# Fitting a nanobody to a helix and strand of S-adenosylmethionine decarboxylase

Charged and oily side chains lay close together at this site. A helix presented acidic and basic groups among hydrophobic ones, and a neighbouring strand offered backbone hydrogen bonds. A binder had to cover the nonpolar patches without stranding a charge or a polar group.

The target was the S-adenosylmethionine decarboxylase proenzyme from the Microgenomates group, and the binder was a nanobody. Nothing here was measured: all structures and outcomes were computed predictions.

Target sequence: MKGFGLHLTLDGYGDRQDLLADSKLVREVLNSLPNLLQMRKILEPKVLWYDGGEKPEDRGVSGFVMIAESHIAIHTFSQKNFLTADIYSCKWFDAEKAIVYFKKAFGLKKIETEISQRGLQFPRT

Starting nanobody: QVQLQESGGGLVQAGGSLRLSCAASGTIFSRHSTGWYRQAPGKERELVASIFSDGYTLYADSVKGRFTISRDNAKNTVYLQMNSLKPEDTAVYYCAVLVLNYGRTSKATEYWGQGTQVTVSS

Predicted complex (target, then binder):
Amino acid sequence: MKGFGLHLTLDGYGDRQDLLADSKLVREVLNSLPNLLQMRKILEPKVLWYDGGEKPEDRGVSGFVMIAESHIAIHTFSQKNFLTADIYSCKWFDAEKAIVYFKKAFGLKKIETEISQRGLQFPRT
Amino acid sequence: QVQLQESGGGLVQAGGSLRLSCAASGTIFSRHSTGWYRQAPGKERELVASIFSDGYTLYADSVKGRFTISRDNAKNTVYLQMNSLKPEDTAVYYCAVLVLNYGRTSKATEYWGQGTQVTVSS
């Protein structure tokens, strides 16, 4: 890895609104995915249902977990058949495995992803 | 260019077995994630099983314990062994490979085969 960290961003589309609205599923993913990617959690996942407030169409689940190397975050918009997520780590991780895990967990039909290396001027003497 | 070719589909009685094969035109399976997907009539395509470069596997709950994904790098082939088949397993089965390039910035690319029909009669 050339930079300081590897950043996976993922935007997923699928019609399993029951899964996208499932706070227990989001917590389960945040508990399991770090181990799958050989990352160590340093806090328990924090997961919140958001009812959308004045915009009920924005309802969904938001959650994150802190890992020793950075974080994993998930935000769902169940009425919009959409989730957005990211994984940032200062250690290399298998992003293909992460992408497939998200697809399976939420029944996603279509995914947009980007992988970037960040901190390219980080000193690695 | 990745080209994927599925084979091994057919008609089988419930309780029977089939082995699907997915051949690639290169050494792609050892470096990238490969999956089997299926699409039944009137339903959306769904993930059945995946195998990753390190050999780790994932399965849909509906096939866990009955299906096994495997890889033969010497033959550039990924397999799906399907045992204890049920009428609900009837679908077109697709092989797909997810390719990421860990460059400065890149997007995932999916390569798909043409599919092979599996029909399970009661």

Residues were numbered sequentially along each chain, without an antibody numbering scheme. In the starting model, CDR1 and CDR2 met the target helix around E96 and K97, while CDR3 reached from that helix to the strand running from T113 to Q117. Every design changed only the nanobody and was compared with the baseline, the best design up to that point.

## CDR3 and the loops along the helix

The first design was Y102W+S106Y. In CDR3, Y102 had nestled against target L6, W92, A95 and I115 and hydrogen-bonded to the A95 backbone and to Q117, while S106 had paired backbones with target I115. With both changes in place, the target was predicted to be engaged far worse than by the baseline. No reliable binding arrangement emerged. The larger rings may have crowded the interface, though neither could be blamed alone.

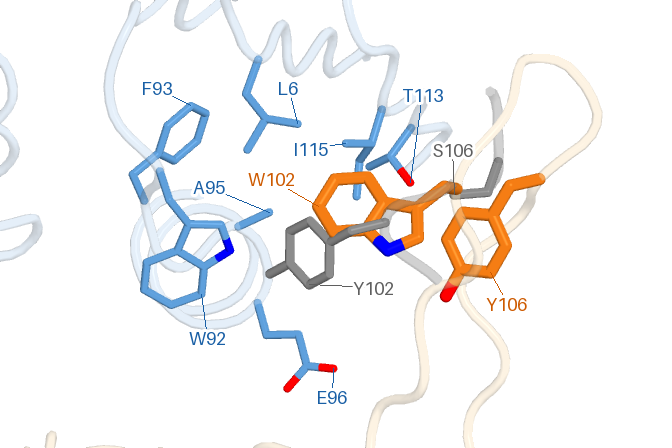
Y102W+S106Y near target L6, W92, A95 and I115, with old side chains in gray, new ones in orange and target residues in blue. Dashes in these pictures mark polar contacts in a single prediction; the text follows the consensus of the predictions, so the two can differ.

Next came D54E+G103S. D54 in CDR2 had formed a salt bridge with target K97, close to the like charge of target D94, and G103 in CDR3 had grazed target Q117. The pair pushed predicted binding essentially nowhere, so the baseline stayed. E54 kept both the attraction and the repulsion, suggesting that a longer acid solved nothing. Binder R104 lost its contacts with target Q117 and L120, while binder T105 gained one with target S116.

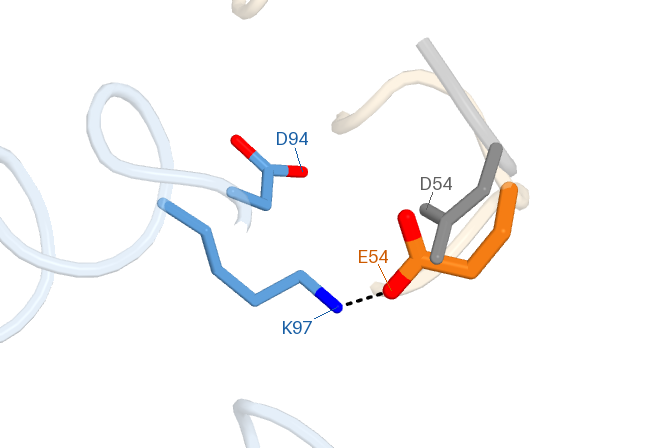
D54E beside target D94 and K97.

L58M+L98R altered two leucines: L58 in CDR2 had rested on target Y101, and L98 in CDR3 on target E96 and I99. The computed verdict was strongly detrimental. M58 added contact with target V100, and R98 formed a salt bridge with E96 but left I99. Binder H32 and S33 also lost their hydrogen bonds to E96, so the new ion pair may have cost more than it supplied.

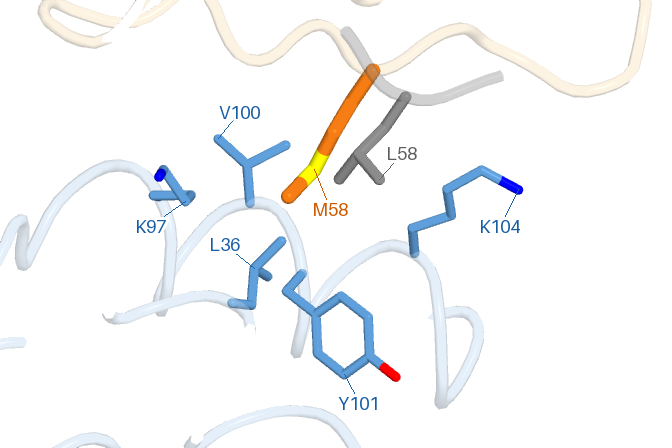
L58M near target V100, Y101 and K104.

S33D+L98D addressed the same area. S33 in CDR1 had touched target E96 and bonded to it through its own backbone, while L98 had covered target E96 and I99. Relative to the baseline, the changes made a far poorer predicted binder, which could not be placed with confidence. Two added carboxylates beside E96 probably brought repulsion, on top of the loss of a hydrophobic side chain.

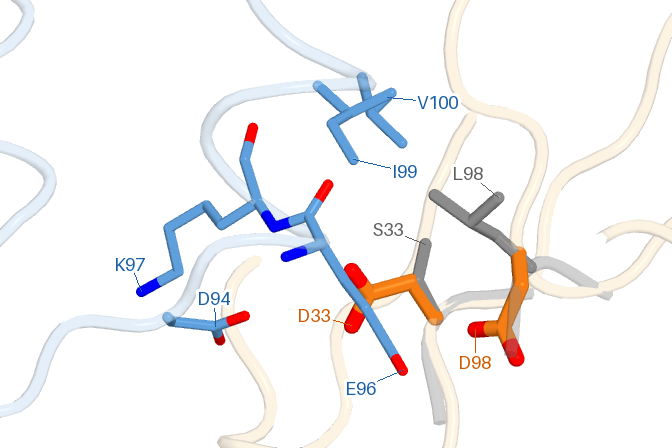
S33D+L98D laid onto the baseline's pose, near target D94, E96 and I99.

V99R+Y102R put two arginines into CDR3. V99 had only skimmed target E96, whereas Y102 had occupied the patch around target L6, W92 and A95. Predicted binding went down. R99 remained marginal and R102 held no consistent contact, so the likelier cause was trading a fitted ring for a flexible, charged chain.

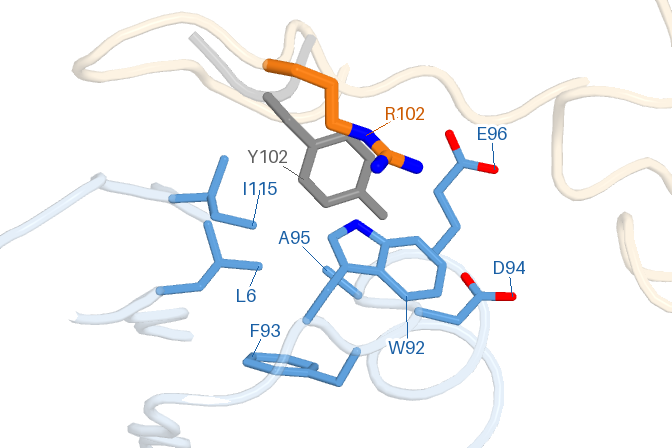
Y102R near target L6, W92, A95 and I115.

L98Y+E110N replaced the leucine against target E96 and I99, along with the CDR3 glutamate that had formed a salt bridge with target K103. With these in place, modelled engagement was far worse, and the nanobody found no dependable position. A bulky ring at 98, the missing charge at 110, or both could have been responsible.

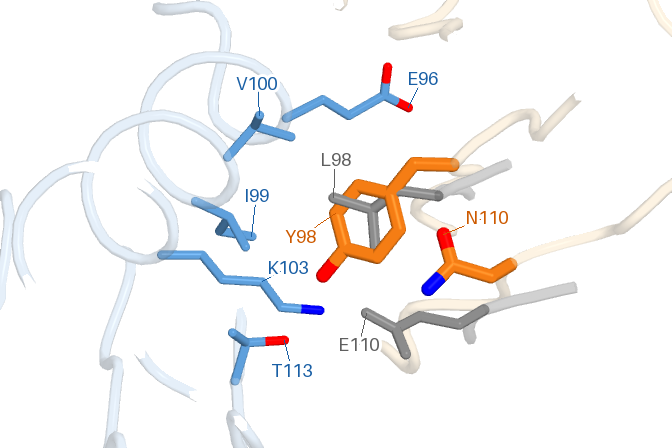
L98Y+E110N near target E96, I99 and K103.

## The flanks of CDR2 and the target strand

In Y56N+A108T, the CDR2 tyrosine had leaned on target L36 and K97, and the CDR3 alanine had made a backbone hydrogen bond to target T113. The pair pushed predicted binding downward. N56 only brushed K97, while T108 still hydrogen-bonded to T113. Lost aromatic cover or a poor fit for the branched threonine could have explained the drop.

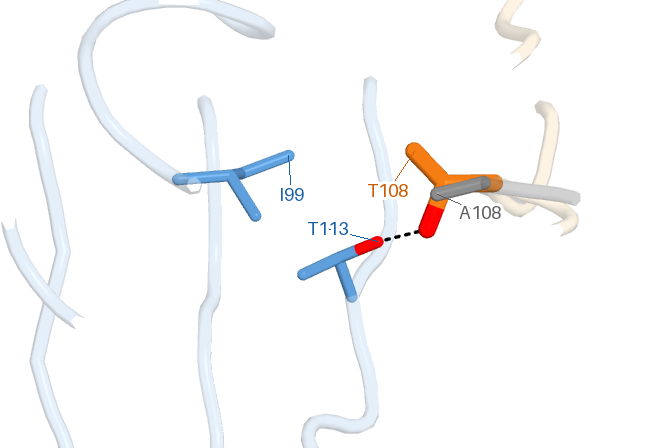
A108T beside target I99 and T113.

F52Y+L98P changed the CDR2 ring lying on target K97 and V100, and the leucine lying on target E96 and I99. The prediction was heavily detrimental, with no trustworthy model of the complex. Proline removes a backbone hydrogen-bond donor and could have distorted the base of CDR3. The added hydroxyl at 52 was never tested separately.

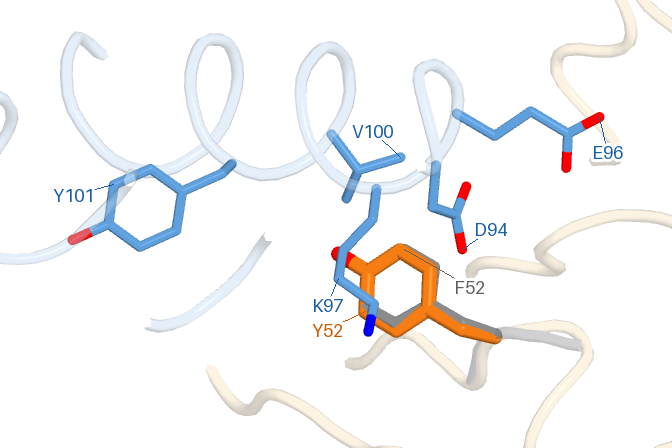
F52Y laid onto the baseline's pose, near target K97, V100 and Y101.

T105R changed a single CDR3 residue that had rested against target E114 on the strand. Relative to the baseline, it made a better predicted binder and was carried forward. R105 kept that contact and added a salt bridge to E114. The arginine probably helped by pairing with a nearby acid without displacing other contacts.

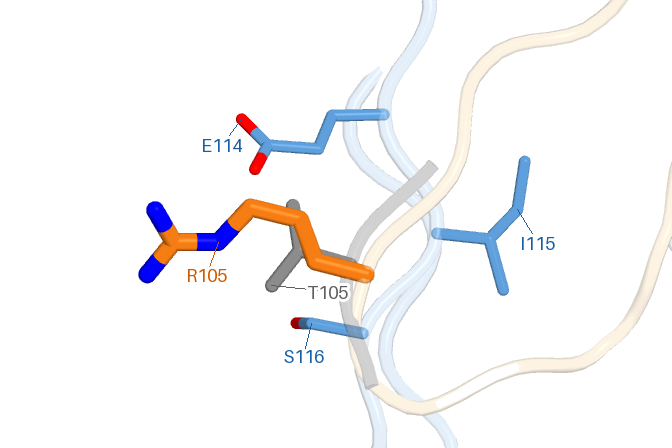
T105R beside target E114, I115 and S116.

Y59R+Y102H exchanged two tyrosines. Y59 in CDR2 had scarcely reached target K104, while Y102 had sat against target L6, W92 and A95. Computed binding fell. R59 stayed peripheral, and H102 made no lasting contact. The smaller, more polar ring apparently could not reproduce the tyrosine's packing and hydrogen bonds, although the arginine may also have contributed.

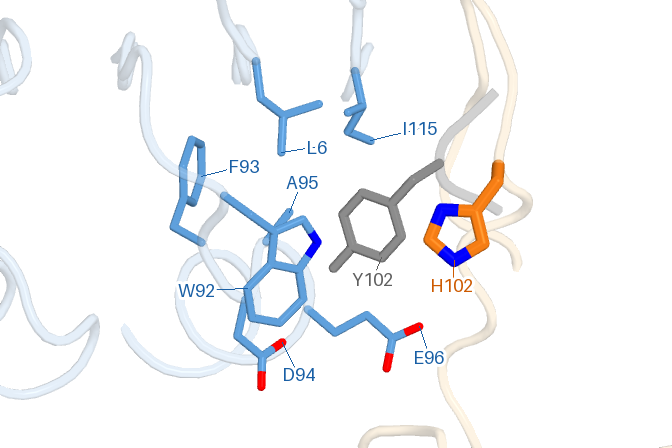
Y102H near target L6, W92 and A95.

## Between helix and strand, and around the rim

L100T altered a CDR3 residue that had touched target E96 and I115 and bonded to E96 through its backbone. With threonine in place, predicted engagement was better, and the change joined T105R in the baseline. T100 had the same partners, so the contacts did not explain the gain. A smaller, partly polar side chain may have suited the neighbouring acid.

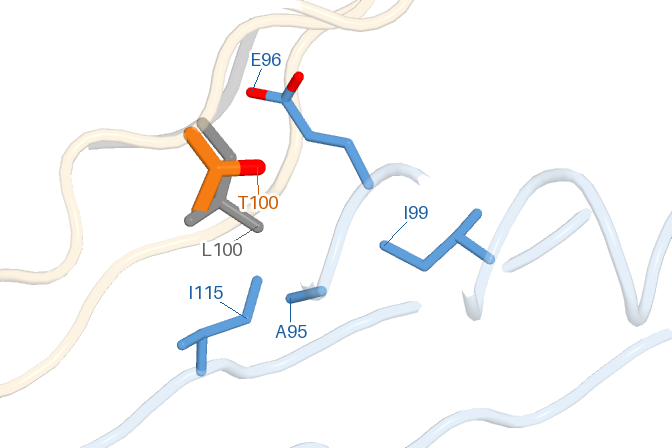
L100T among target A95, E96, I99 and I115.

Y56Q replaced the CDR2 ring, which in this baseline touched target L36. It left predicted binding about where it was and was not kept. Q56 made only glancing contact with target L36 and K97. The ring therefore seemed dispensable, and its loss alone was an unlikely explanation for the earlier Y56N+A108T result.

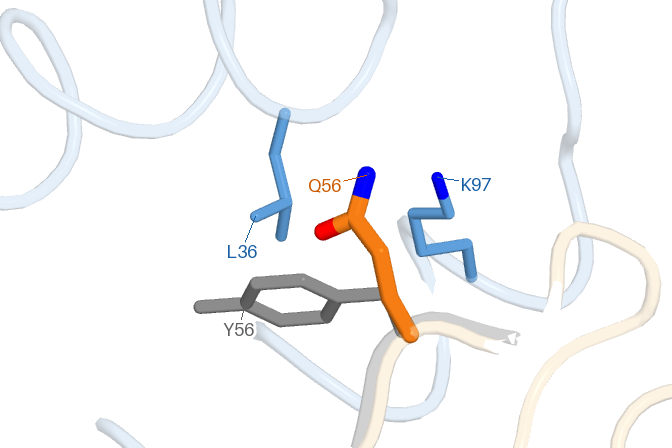
Y56Q near target L36 and K97.

S106Y was then tried alone. The serine had paired backbones with target I115 and also hydrogen-bonded to that backbone through its side chain. The computed effect was detrimental. Y106 preserved the backbone pairing but lost the side-chain bond, suggesting that a short hydroxyl group suited the strand edge better than one held out on a ring.

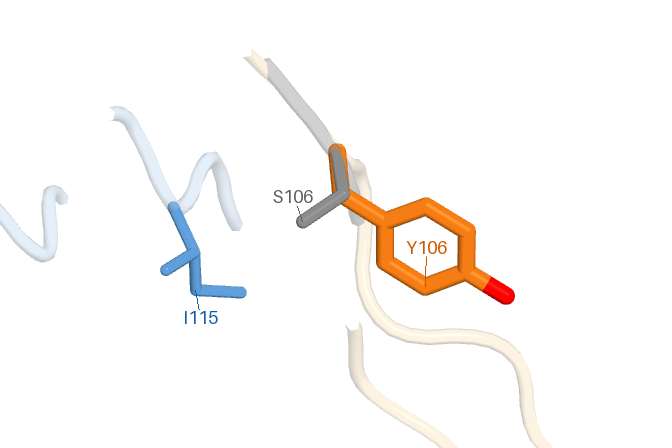
S106Y beside target I115.

Y59L changed the CDR2 tyrosine at the fringe of target K104. It gave a predicted binder equivalent to the baseline, which was retained. L59 was just as remote from K104, so the position probably contributed little. That pointed toward Y102H as the costly half of the earlier Y59R pair, although leucine was no direct test of arginine.

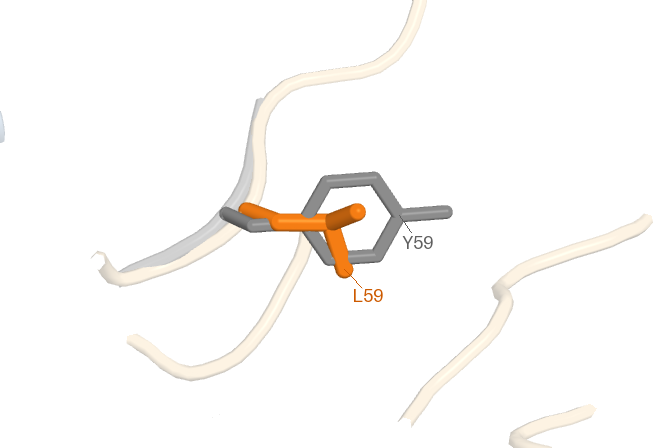
Y59L, with no target residue close enough to be drawn.

## The surroundings of target W92, E96 and Q117

S33A+S53R replaced two serines. S33 in CDR1 had touched target E96 and made a backbone hydrogen bond to it, while S53 in CDR2 had hardly reached target D94. Predicted binding went up, and both changes entered the baseline. A33 kept the serine's contacts, R53 lay against target W92 and D94, and binder T100 gained a hydrogen bond to E96. Arginine plausibly suited an aromatic ring with an acid beside it, but the credit could not be divided between the changes.

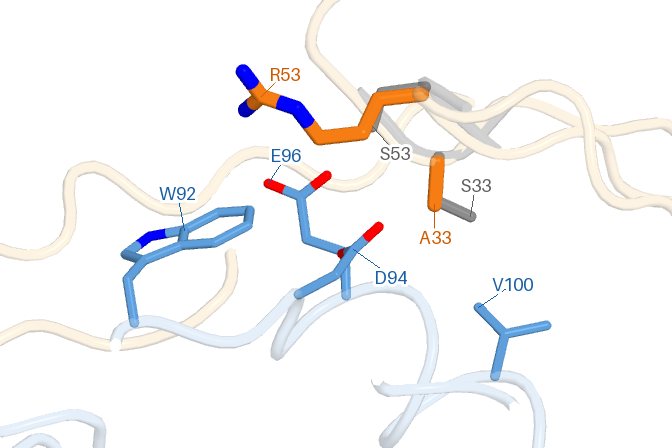
S33A+S53R near target W92, D94 and E96.

G103N gave a side chain to the CDR3 glycine that had skimmed target I115, S116 and Q117. The target was predicted to be engaged about as well as before, and the baseline stood. As in the G103S design, binder R104 let go of target Q117 and L120 while residue 105 gained target S116. Binder R53 also lost target D94. The loop seemed able to trade contacts at little net cost.

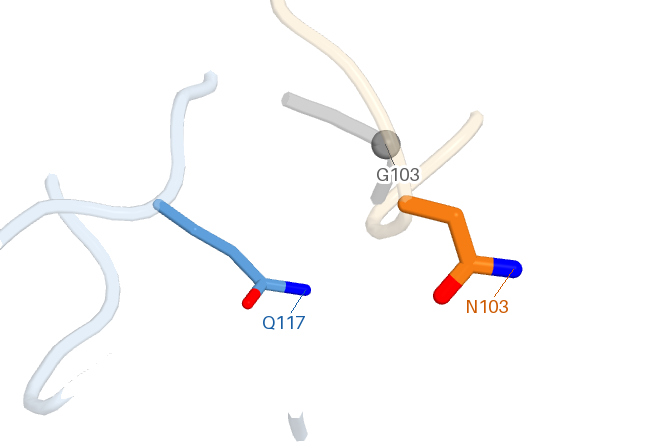
G103N beside target Q117.

V99T altered the CDR3 valine at the margin of target E96. It moved predicted binding neither way to any clear degree and was dropped. T99 remained just as marginal, so the similarly shaped side chain probably had no partner for its hydroxyl.

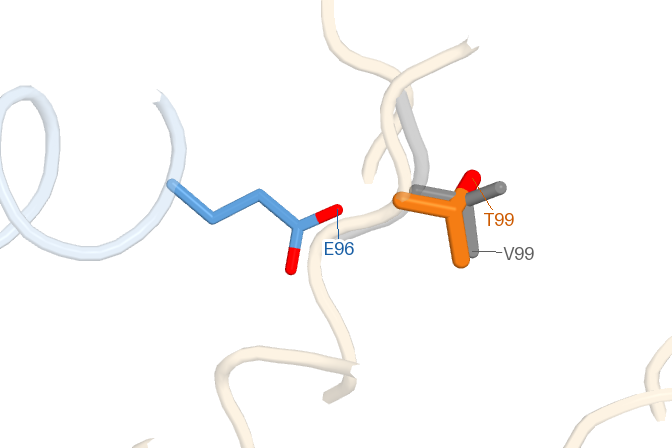
V99T near target E96.

In S50G+Y102V, the CDR2 serine had lightly touched target V100, and the tyrosine had covered target L6, W92 and A95. The computed verdict was detrimental. Neither new residue kept a stable contact. Binder L58 and G103 picked up target K104 and Q117 respectively, but binder R53 lost target D94. Valine was hydrophobic yet probably too short to stand in for the ring.

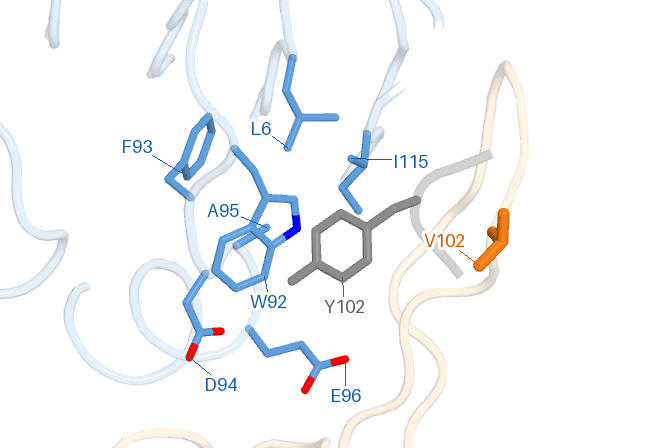
Y102V near target L6, W92, A95 and I115.

## The interface as a whole

The best design carried S33A+S53R+L100T+T105R. It was predicted to bind far better than the starting nanobody, and its interface was modelled with confidence.

Final nanobody: QVQLQESGGGLVQAGGSLRLSCAASGTIFSRHATGWYRQAPGKERELVASIFRDGYTLYADSVKGRFTISRDNAKNTVYLQMNSLKPEDTAVYYCAVLVTNYGRRSKATEYWGQGTQVTVSS

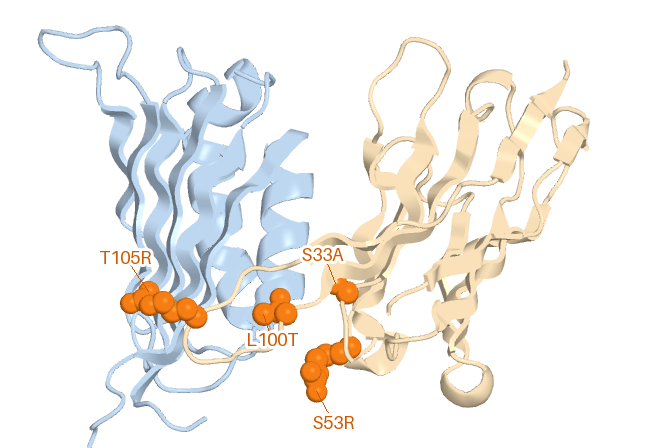
The final complex, with the target in pale blue, the binder in pale orange and the side chains that differ from the start as orange spheres.

The predictions favored keeping two nonpolar contacts in CDR3: leucine at binder 98 against target E96 and I99, and tyrosine at binder 102 against target L6, W92 and A95, where it also supplied a hydrogen bond. Every design that replaced either one fared worse, although each carried a second change.

Around target E96, the models favored compact, uncharged side chains, with threonine at binder 100 and alanine at 33, alongside the existing H32. Along the strand, they favored backbone pairing and a small hydroxyl at binder 106. Charges were favored where they met a partner without evicting another contact: arginine at binder 105 for target E114 and, with less certainty, at 53 beside target W92 and D94. The final model also retained binder F52 on target K97 and V100, and the salt bridges from binder D54 and E110 to target K97 and K103.

Binder positions 56, 59, 99 and 103 tolerated some substitutions without predicted gain. The predictions argued against added acids near target E96, a bulky ring at binder 106, and giving up L98 or Y102, even in exchange for a new salt bridge.